Notebook: minibinder designs against a DUF4340 domain-containing protein

The target is a DUF4340 domain-containing protein from Thalassotalea; the sequence used may be one domain of it.

Target sequence: MIRLSRAGWNNVIIYSVMAFILLINLTQKNSQDESAPAAEVSQLIADHQVILTLTINQWVSVERIGQTWRTLPNVLTGQPLDQMMMSWHNLEVQMVDKPADFDQSNAVIVSALLAGDSDLHYFMLKQTANGLLIFKQAPSGEELWYVTQSQRYQQLLPPQVIAPQGVNKCLNYLK

Starting binder, the first current lead: SEEKRRKRRYLIRNLYYYVYDLMRRQKMYDNAKSEEEKEEAEEYKAETIENIFKTQIELIELALQ

Predicted complex (target, then binder):
Amino acid sequence: MIRLSRAGWNNVIIYSVMAFILLINLTQKNSQDESAPAAEVSQLIADHQVILTLTINQWVSVERIGQTWRTLPNVLTGQPLDQMMMSWHNLEVQMVDKPADFDQSNAVIVSALLAGDSDLHYFMLKQTANGLLIFKQAPSGEELWYVTQSQRYQQLLPPQVIAPQGVNKCLNYLK
Amino acid sequence: SEEKRRKRRYLIRNLYYYVYDLMRRQKMYDNAKSEEEKEEAEEYKAETIENIFKTQIELIELALQ
């Protein structure tokens, strides 16, 4: 008869899940090695990273509730919100050098709390002539620049979450 | 395929989330001040474990496609 403490039983489960993920990744990596990856394409949010809270322009906070999401204030719900968060987790980007003379005007500022991190990750998103420009600052201070397809902007930032501060949102609060 | 790859990443991220949640519910149990709160934490842990198994099965099924 094997008896484990509650913490010991949790550790057995956690390690089994990690081993399972390693096995799954090994089988997929063998297939991907044959396909040869495109140079410099990476994910903005790594496969092991999980967004707990995403805050846009210090206005809308998107919070993970189990397997679904909630915004505060409530400006987006249901399938459109799920699709937005899947777009963040699935976003593929190409690393680029820091743009010369970067202008922060009209950039959308996003902060993210990831599971296991105590401090925020910061992003700036701006449409440019060369595509959607994304700046990322990790809690460590590491700064990276990326570009992706311009059409991803609407997927990452639906209009309901980037409405101008101080006008429409104030009116909603007074009701 | 791209659709298969996206679903695989989604399911793996769910596993990472459930691991984090299991640790969070264990902290909830450890910090509980009443037996009722401990029972609630154990109930959440059981639900999380069930979701882990379901997600692992979905990943196996996807890999066999």
């Amino acid at each position: 008869m094997i008896r484990l403490s509650r913490a010991g039983w949790n550790n057995v489960i956690i390690y089994s899940v990690m081993a399972f993920i390693l096995l799954i990744n090994l089988t997929q990596k063998n297939s991907q090695d044959e396909s040869a990856p495109a140079a410099e394409v990476s994910q903005l949010i790594a496969d092991h990273q999980v967004i707990l809270t995403l805050t846009i322009n210090q206005w809308v906070s998107v919070e993970r509730i189990g397997q679904t999401w909630r915004t505060l204030p409530n400006v987006l719900t249901g399938q459109p919100l799920d699709q937005m968060m899947m777009s963040w987790h699935n976003l593929e980007v190409q690393m680029v050098d820091k743009p010369a003379d970067f202008d922060q005007s009209n950039a959308v500022i996003v902060s993210a709390l990831l599971a296991g991190d105590s401090d925020l990750h910061y992003f700036m998103l701006k449409q440019t002539a060369n595509g959607l420009l994304i700046f990322k600052q990790a809690p460590s201070g590491e700064e990276l620049w990326y570009v992706t397809q311009s059409q991803r902007y609407q997927q990452l930032l639906p209009p309901q979450v980037i409405a101008p501060q101080g006008v429409n949102k104030c009116l909603n609060y007074l009701k | 395929s791209e659709e298969k790859r996206r679903k695989r990443r989604y399911l793996i991220r769910n596993l990472y989330y459930y691991v984090y949640d299991l640790m969070r519910r264990q902290k909830m149990y450890d910090n509980a001040k009443s037996e009722e709160e401990k029972e609630e934490a154990e109930e959440y842990k059981a639900e999380t474990i069930e979701n882990i198994f379901k997600t692992q099965i979905e990943l196996i099924e996807l890999a066999l496609q």

Every structure and every change in binding described here is computed; none has been measured.

1. The first design carries M23L and I49F. In the starting binder, M23 on helix 1 packs against the target's I14, and I49 on helix 2 packs against the target's I13. Once M23L and I49F are introduced, the binder becomes, by prediction, a weaker binder. The current lead stays as it was. L23 still packs on target I14 and F49 still packs on target I13, while the binder's unmutated L22 loses its packing on target N10. Both new side chains are as greasy as the old ones, so a change of shape, including the larger ring at 49, may disturb the fit. The pair was tested together, so neither mutation can be blamed alone.

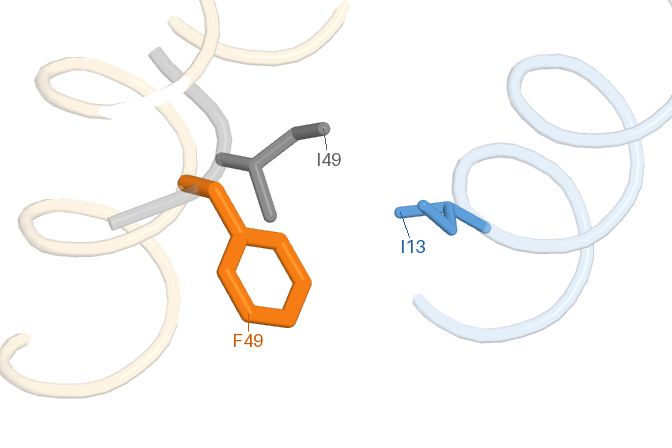
Close-up of I49F with target residue I13; the old side chain is gray, the new one orange and the target's residues blue. Only one of the repeated predictions is pictured each time, with dashes for its possible hydrogen bonds; a bond that most other predictions lack is treated as absent in the text.

2. This design combines Y18M, Y29E and I52V. Y18 hydrogen-bonds to and packs on the target's Q67. Y29, further along helix 1, does the same with the target's R6. I52, on helix 2, packs on the target's V17. The complex formed by the target and the binder bearing Y18M, Y29E and I52V is likely looser than with the current lead, which is kept. The new side chains are not placed with confidence, so their contacts are unknown. One plausible cost is at position 18, where methionine cannot offer the target's Q67 the polar group that tyrosine has. The three effects remain unseparated.

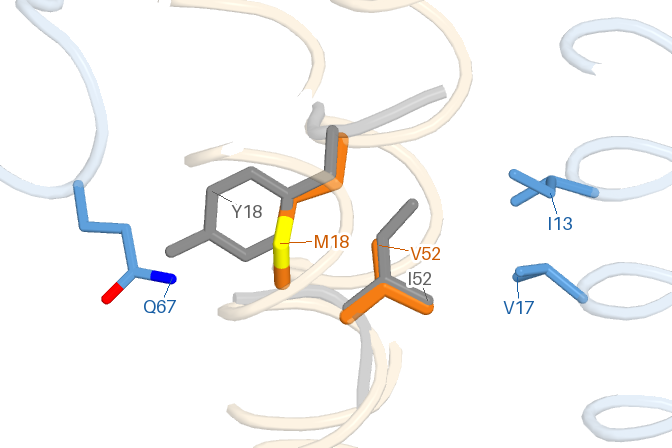
Close-up of Y18M and I52V with target residues I13, V17 and Q67.

3. Here the mutations are Y16F, Y29F and I52V. Y16 on helix 1 packs on the target's M18, I21 and H48; Y29 hydrogen-bonds to and packs on target R6; I52 packs on target V17. Carrying Y16F, Y29F and I52V, the binder is, in relation to the current lead, predicted to be impaired in binding, and nothing is carried forward. The model gives no reliable position for the new side chains. Phenylalanine keeps the ring but lacks tyrosine's hydroxyl, so the lost polarity at 16 and 29 may matter. That is an inference about the group, not about any one member.

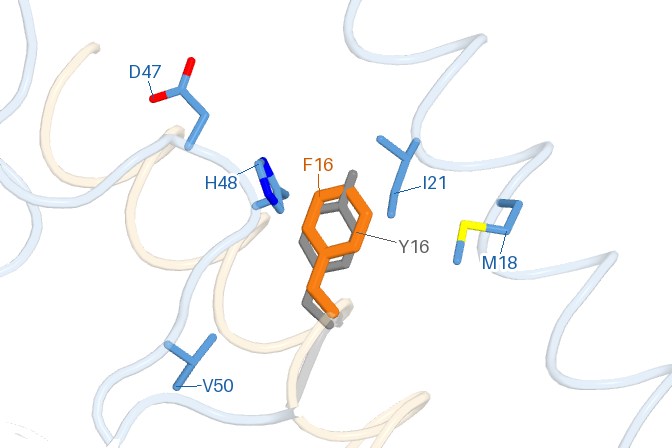
Close-up of Y16F with target residues M18, I21, D47, H48 and V50.

4. Four mutations enter together: R5M, Y16F, E42Y and Q56S. R5, near the start of helix 1, forms a salt bridge with the target's E92. Y16 packs on target M18, I21 and H48. On helix 2, E42 packs on and forms a salt bridge with target R6, and Q56 packs on target F20. Predicted affinity for the target after R5M, Y16F, E42Y and Q56S: greatly reduced. The current lead is unchanged. How the new side chains sit is uncertain. Methionine at 5 and tyrosine at 42 carry no charge, so neither can replace the salt bridge it removes, which probably contributes to the large loss. The share of each mutation is unknown.

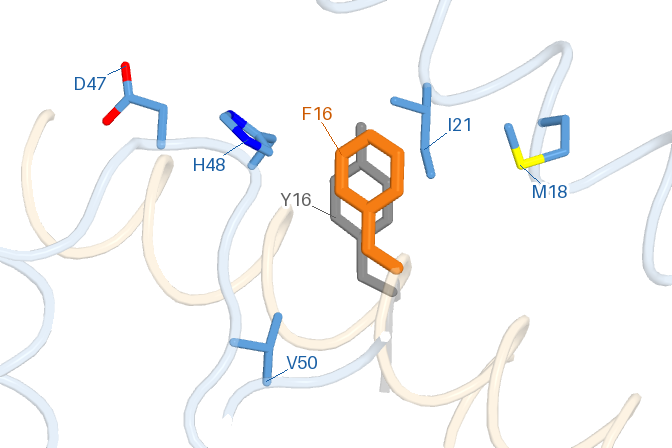
Close-up of Y16F, here made alongside three other mutations, with target residues M18, I21, D47, H48 and V50.

5. This design pairs R13Y with Y20D, both on helix 1. R13 is a busy residue: it forms a salt bridge with the target's D47, packs on target D47 and H89, and hydrogen-bonds to the backbone of target I45, A46, Q49 and H89. Y20 packs on target L52 and A115. If this binder is edited by R13Y and Y20D, it is expected to bind the target less strongly, so both are dropped. Neither new side chain has a dependable modelled position. Tyrosine cannot form arginine's salt bridge with target D47, a likely part of the cost, though Y20D may contribute too.

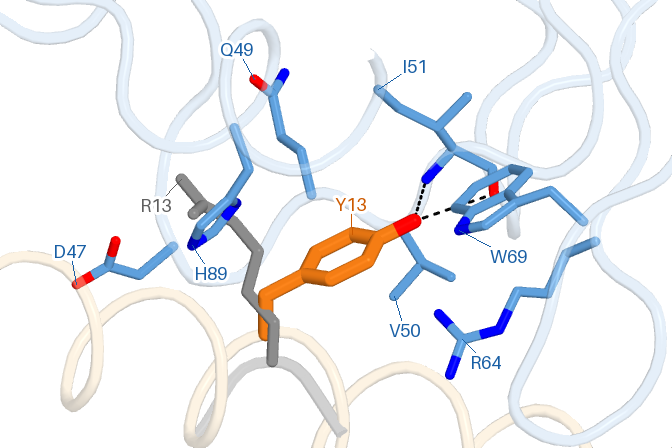
Close-up of R13Y with target residues D47, Q49, V50, I51, R64, W69 and H89.

6. The mutations are R9A, L15K and Q56E. R9 on helix 1 hydrogen-bonds to the target's Q43, packs on target Q43 and D47, and forms a salt bridge with target E92. L15 packs on the greasy group V17, F20 and I21 of the target. Q56 on helix 2 packs on target F20. Predicted affinity class for R9A, L15K and Q56E: severely compromised. The current lead stays. The model leaves the new contacts unresolved. Lysine at 15 would put a charge against target V17, F20 and I21, a poor match that may explain much of the damage; the trio does not show how much.

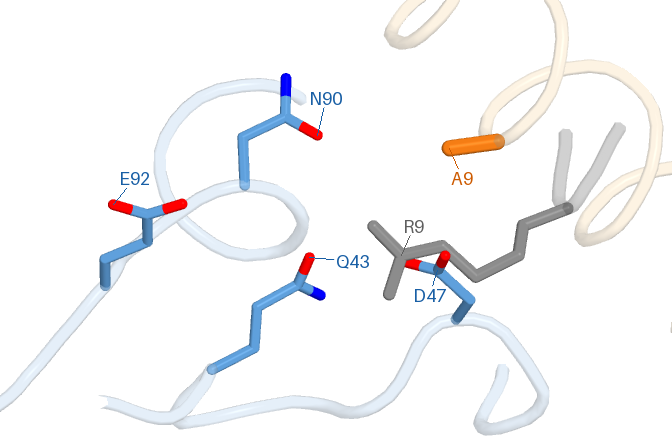
Close-up of R9A with target residues Q43, D47, N90 and E92.

7. R8H and K45H are tried together. R8 on helix 1 hydrogen-bonds to the target's N25 and packs on target Q28. K45 on helix 2 lies near target R6 and N10 without a firm contact. Once R8H and K45H are introduced, the binder becomes, by prediction, a tighter binder. Both mutations are carried forward in the new current lead. H8 keeps the hydrogen bond to target N25 and packs on target I24 as well as Q28; H45 hydrogen-bonds to target N10. Elsewhere, R13 gains a hydrogen bond to target N90 but loses those to the backbone of target I45 and A46. The binder's I12 now packs on target I21, and the backbone of L22 hydrogen-bonds to target N10, while R9 no longer packs on target D47. Histidine is smaller than arginine or lysine and still polar, which may suit these spots; the two changes are not separated.

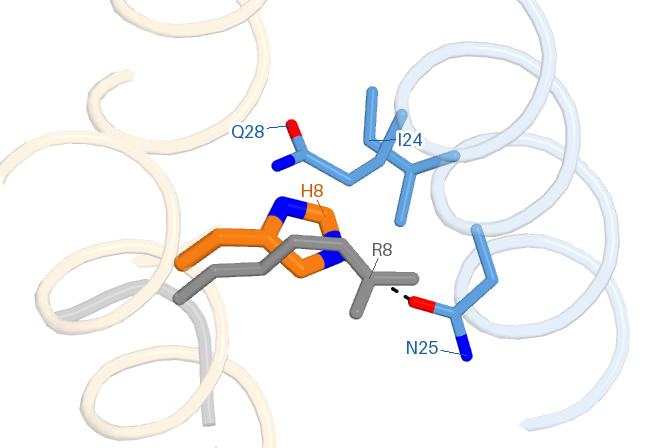
Close-up of R8H with target residues I24, N25 and Q28.

8. A single mutation, Q26M, is made on helix 1. In the current lead, Q26 hydrogen-bonds to the target's R6 and packs on target R6 and A7. The complex formed by the target and the binder bearing Q26M is likely no different from the current lead's, and Q26 is retained. M26 packs on target N10 instead, and the neighboring L22 of the binder loses its packing on target I14. Methionine gives up glutamine's polarity but offers a flexible, greasy chain, so gain and loss may roughly cancel.

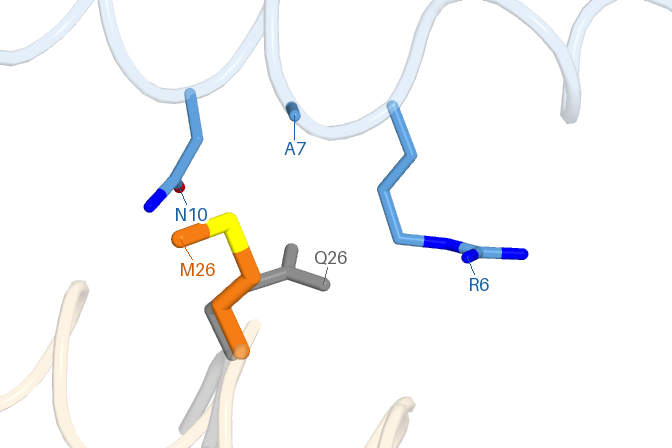
Close-up of Q26M with target residues R6, A7 and N10.

9. Another single mutation, L59R, falls on helix 2, where L59 packs on the target's F20. Carrying L59R, the binder is, in relation to the current lead, predicted to be badly impaired in binding. L59 therefore stays. The position of the arginine is not modelled with confidence. With no other mutation present, the large loss belongs to this one: a charged side chain probably makes a poor substitute for leucine beside the aromatic ring of target F20.

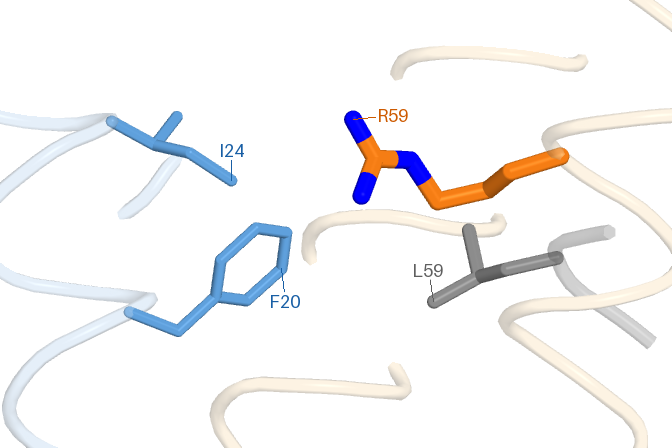
Close-up of L59R with target residues F20 and I24.

10. H8N, I12Y, R13K and E42K come as a set. H8 packs on the target's I24 and Q28 and hydrogen-bonds to target N25; I12 packs on target I21. R13 forms a salt bridge with target D47, packs on target D47 and H89, and hydrogen-bonds to target N90. E42 on helix 2 forms a salt bridge with target R6. Predicted affinity for the target after H8N, I12Y, R13K and E42K: greatly reduced. All four are discarded. The resulting contacts cannot be read with confidence. E42K places a positive charge where a negative one paired with the target's positive R6, so repulsion is a reasonable suspect, but not a proven sole cause.

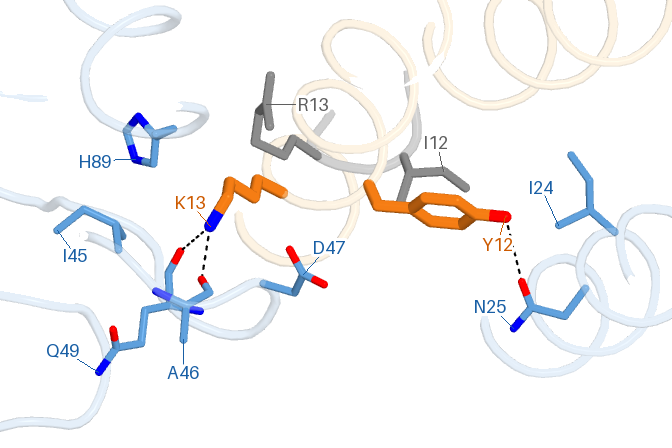
Close-up of R13K and I12Y with target residues I24, N25, I45, A46, D47, Q49 and H89.

11. Two tyrosines on helix 1 change: Y16H and Y18M. Y16 packs on the target's M18, I21, D47 and H48, and Y18 hydrogen-bonds to target Q67. If this binder is edited by Y16H and Y18M, it is predicted to bind the target less strongly; the current lead holds. H16 packs only on target I21, and M18 comes near target Q67 without a firm contact. R13 gains hydrogen bonds to the backbone of target A46 and Q49 but loses the one to target N90. Q26 gains a hydrogen bond to target N10, and I52 loses its packing on target V17. Histidine's smaller ring probably covers less of the target than tyrosine's, though Y18M may share the cost.

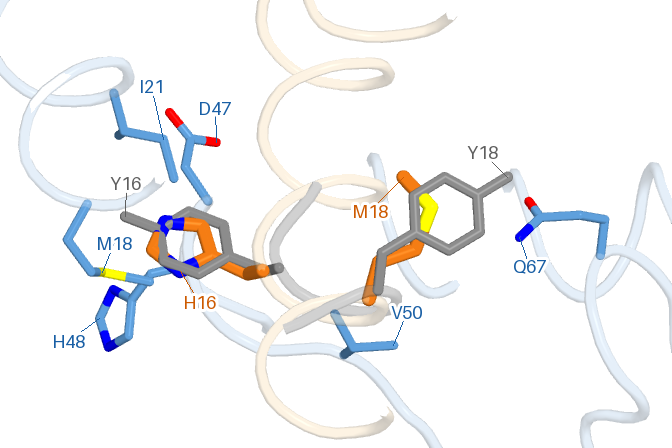
Close-up of Y16H and Y18M with target residues M18, I21, D47, H48, V50 and Q67.

12. This design has R9I, R13Y and Y29Q, all on helix 1. R9 hydrogen-bonds to and packs on the target's Q43. R13 has its salt bridge with target D47, packing on target D47 and H89, and a hydrogen bond to target N90. Y29 packs on target R6. Predicted affinity class for R9I, R13Y and Y29Q: compromised. None is kept. I9 packs on target N90. Y13 packs on target V50, W69 and H89 and hydrogen-bonds to target R64 and the backbone of target I51. Q29 hydrogen-bonds to target R6. These new contacts evidently do not make up for what is lost, perhaps because two positive charges vanish near the target's acidic D47. The three mutations are not resolved individually.

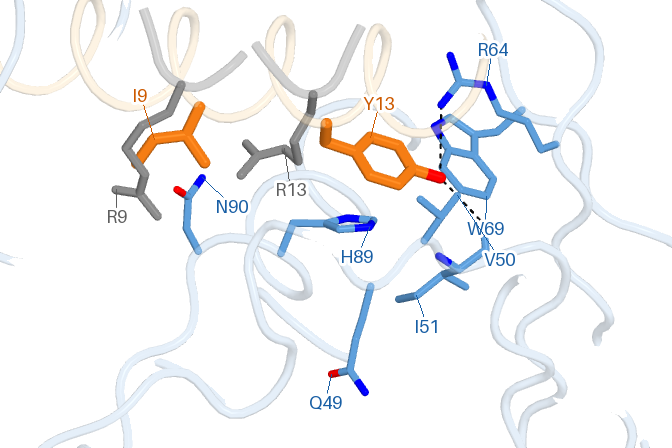
Close-up of R13Y and R9I with target residues Q49, V50, I51, R64, W69, H89 and N90.

13. R6M is tested alone. R6, near the start of helix 1, has no steady contact with the target. Once R6M is introduced, the binder becomes, by prediction, a tighter binder, and M6 joins the current lead. It packs on the target's N90. Nearby, R5 gains a salt bridge with target E92, and R13 exchanges its hydrogen bond to target N90 for ones to the backbone of target A46 and Q49. Methionine's uncharged, flexible chain may settle against the target more easily than arginine's, and here the improvement belongs to a single mutation.

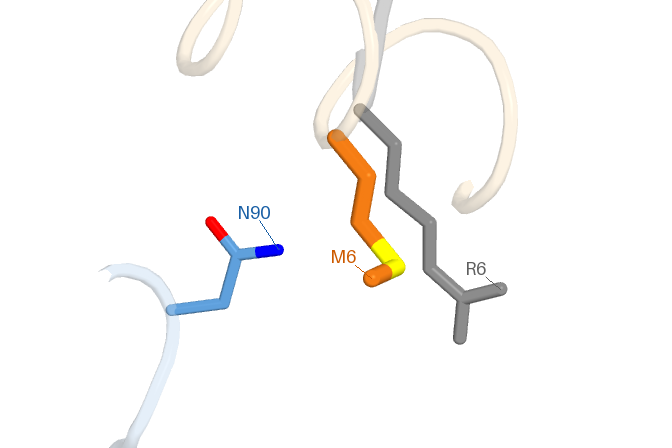
Close-up of R6M with target residue N90.

14. M23Q, Q26M and K33E are introduced together. M23 lies near the target's N10 and I14 without a firm hold, Q26 packs on target R6 and A7, and K33, in the loop between the helices, touches nothing steadily. The complex formed by the target and the binder bearing M23Q, Q26M and K33E is likely tighter than with the current lead. All three are carried forward. Q23 packs on target I14, M26 packs on target R6 and N10, and E33 still lacks a steady contact. R13 returns to target N90, giving up the backbone of target A46 and Q49, and the backbone of L22 loses its hydrogen bond to target N10. Firmer packing at 23 may help, but the contacts do not settle which mutation matters. Q26M alone made no difference in an earlier lead.

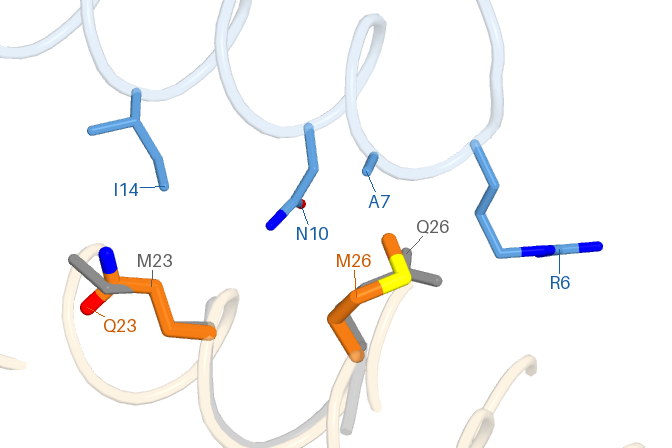
Close-up of Q26M and M23Q with target residues R6, A7, N10 and I14.

15. N14Q and V19F lie on helix 1. N14 is near the target's R64 and Q67 but holds neither firmly; V19 packs on target I14, V17 and M18. Carrying N14Q and V19F, the binder is, in relation to the current lead, predicted to be badly impaired in binding, so both are rejected. Q14 hydrogen-bonds to target R64 and Q67, and F19 packs on target I14, V17, M18 and I21. R13 gains hydrogen bonds to the backbone of target I45, A46 and Q49 but loses target N90. Y16 stops packing on target M18, and Q23 on target I14. Added contacts accompany a large loss, so the bulk of phenylalanine may be crowding its neighbors; N14Q cannot be cleared.

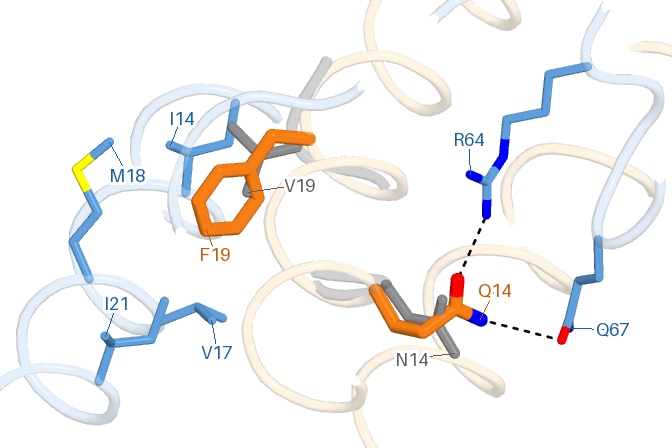
Close-up of V19F and N14Q with target residues I14, V17, M18, I21, R64 and Q67.

16. K7Y changes one helix 1 residue that has no steady contact with the target. Predicted affinity for the target after K7Y: unchanged. K7 is kept. Y7 makes no steady contact either. N14 gains a hydrogen bond to the target's R64, while L22 loses its packing on target I13. The simplest reading is that position 7 lies outside the working interface, so even a large change of side chain there counts for little.

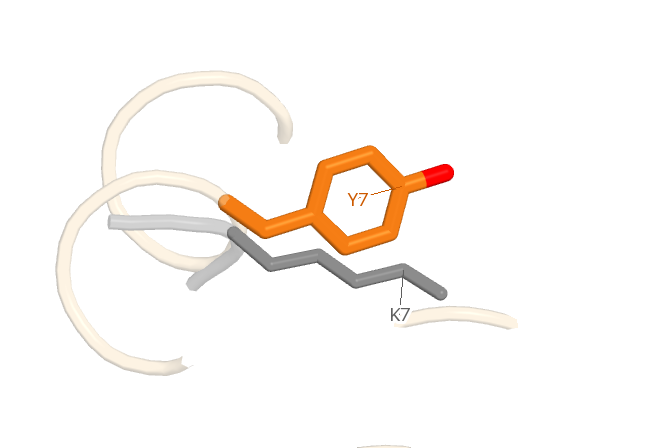
Close-up of K7Y, where no target residue is close enough to be drawn.

17. H8R, Q23M, K27I and Q56M are combined. H8 packs on the target's I24 and Q28 and hydrogen-bonds to target N25. Q23 packs on target I14, K27 has no steady contact, and Q56 on helix 2 packs on target F20. If this binder is edited by H8R, Q23M, K27I and Q56M, it is predicted to bind the target much less strongly. The current lead remains. R8 keeps its packing but loses the hydrogen bond to target N25; M23 and M56 pack as their predecessors did, and I27 touches nothing steadily. I12 gains packing on target I24, and R13 gains hydrogen bonds to the backbone of target I45 and A46. The one lost hydrogen bond seems too little to explain so large a drop, and the contacts offer no fuller account.

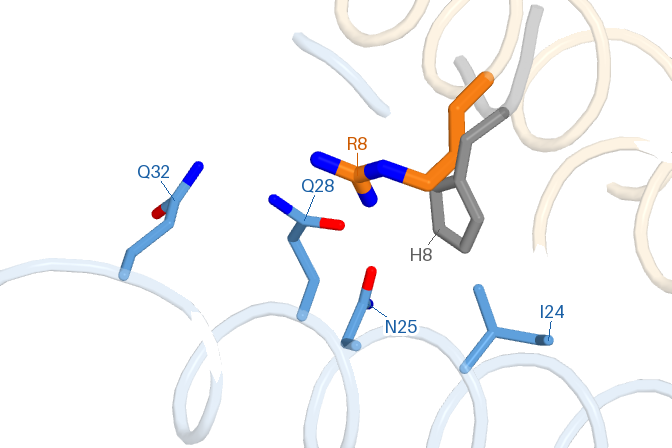
Close-up of H8R with target residues I24, N25, Q28 and Q32.

18. The mutations are R24L, R25Y, D30E and I52V. R24, R25 and D30, on helix 1, have no steady contact with the target, while I52 on helix 2 packs on the target's V17. Predicted affinity class for R24L, R25Y, D30E and I52V: improved. All four enter the current lead. L24 remains without a steady contact; Y25, E30 and V52 come close to target G66, A7 and V17, respectively, without gripping them. The clearer gains are at the unmutated Y17, which packs on target W69 and hydrogen-bonds to target H89 and the backbone of target I51. Y18 loses its hydrogen bond to target Q67, and L22 its packing on target I13. The improvement may therefore be indirect, through a small shift of the helix, and cannot be assigned to one mutation.

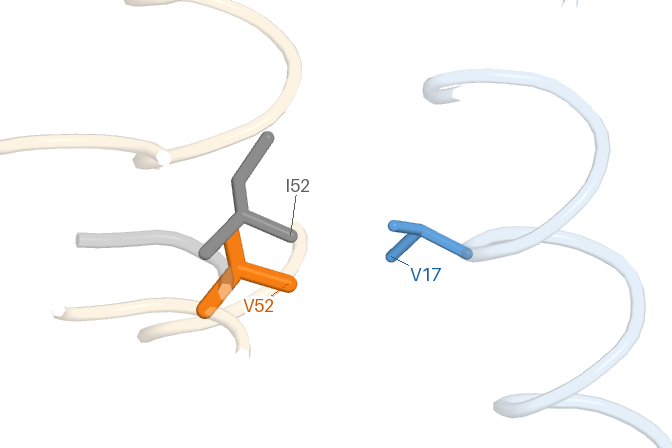
Close-up of I52V with target residue V17.

19. L22I is made alone. L22 on helix 1 packs on the target's I14, and its backbone hydrogen-bonds to target N10. Once L22I is introduced, the binder becomes, by prediction, a weaker binder, and L22 is retained. I22 keeps both the packing and the backbone hydrogen bond, but M26 loses its packing on target A7 and H45 its packing on target N10. Isoleucine is as greasy as leucine but branches differently, so a subtler misfit that disturbs the neighbors is the likeliest reading.

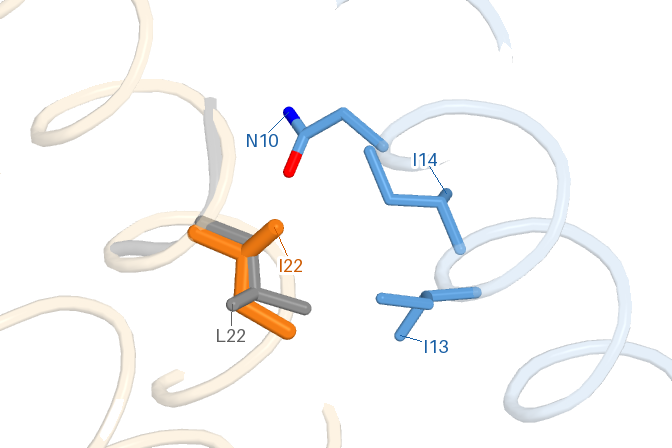
Close-up of L22I with target residues N10, I13 and I14.

The best design is the lead reached with R24L, R25Y, D30E and I52V, which also holds R8H, K45H, R6M, M23Q, Q26M and K33E. It is predicted to bind far better than the starting binder.

Final binder: SEEKRMKHRYLIRNLYYYVYDLQLYMKMYENAESEEEKEEAEEYHAETIENVFKTQIELIELALQ

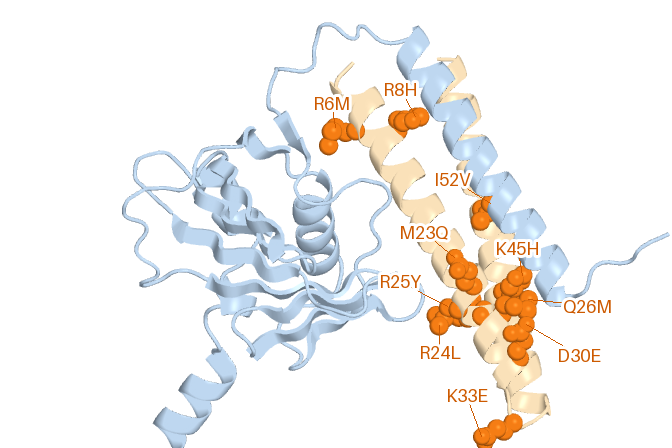
The whole final complex, with the target pale blue, the binder pale orange and the side chains that differ from the start shown as orange spheres.

What this target wants, as far as the predictions go, is a long first helix that carries most of the interface and a second that supports it. The helices meet a greasy patch around target I13, I14, V17, F20 and I21. Leucine is favored at 59, where arginine alone is very costly, and at 22, where even isoleucine alone is worse. Leucine at 15 and valine at 19 also look worth keeping, though their replacements were tested only in company. Position 52 accepts valine within a better design, despite its presence in two weaker ones.

Around the patch, charge should match charge. The predictions favor arginines at 5, 9 and 13, facing target E92 and D47, and glutamate at 42, facing target R6. Every design that replaced one of these was weaker, but always alongside other mutations. Tyrosines are likewise favored at 16, 18, 20 and 29, with the same caution.

More positive charge is not always better. Methionine at 6 is a clear predicted gain over arginine, and histidine at 8 and 45 came with a gain as a pair. Methionine at 26 is neutral alone and part of a later improvement. Glutamine at 23 belongs to that same improvement, and glutamine at 56 is the safer choice, since every design that changed it fell far behind. Position 7 seems free.

The main things to avoid are charge against the greasy patch, loss or reversal of charges that pair with the target, and extra bulk where the helix already fits. Gaining contacts is no guarantee: some weaker designs gained several.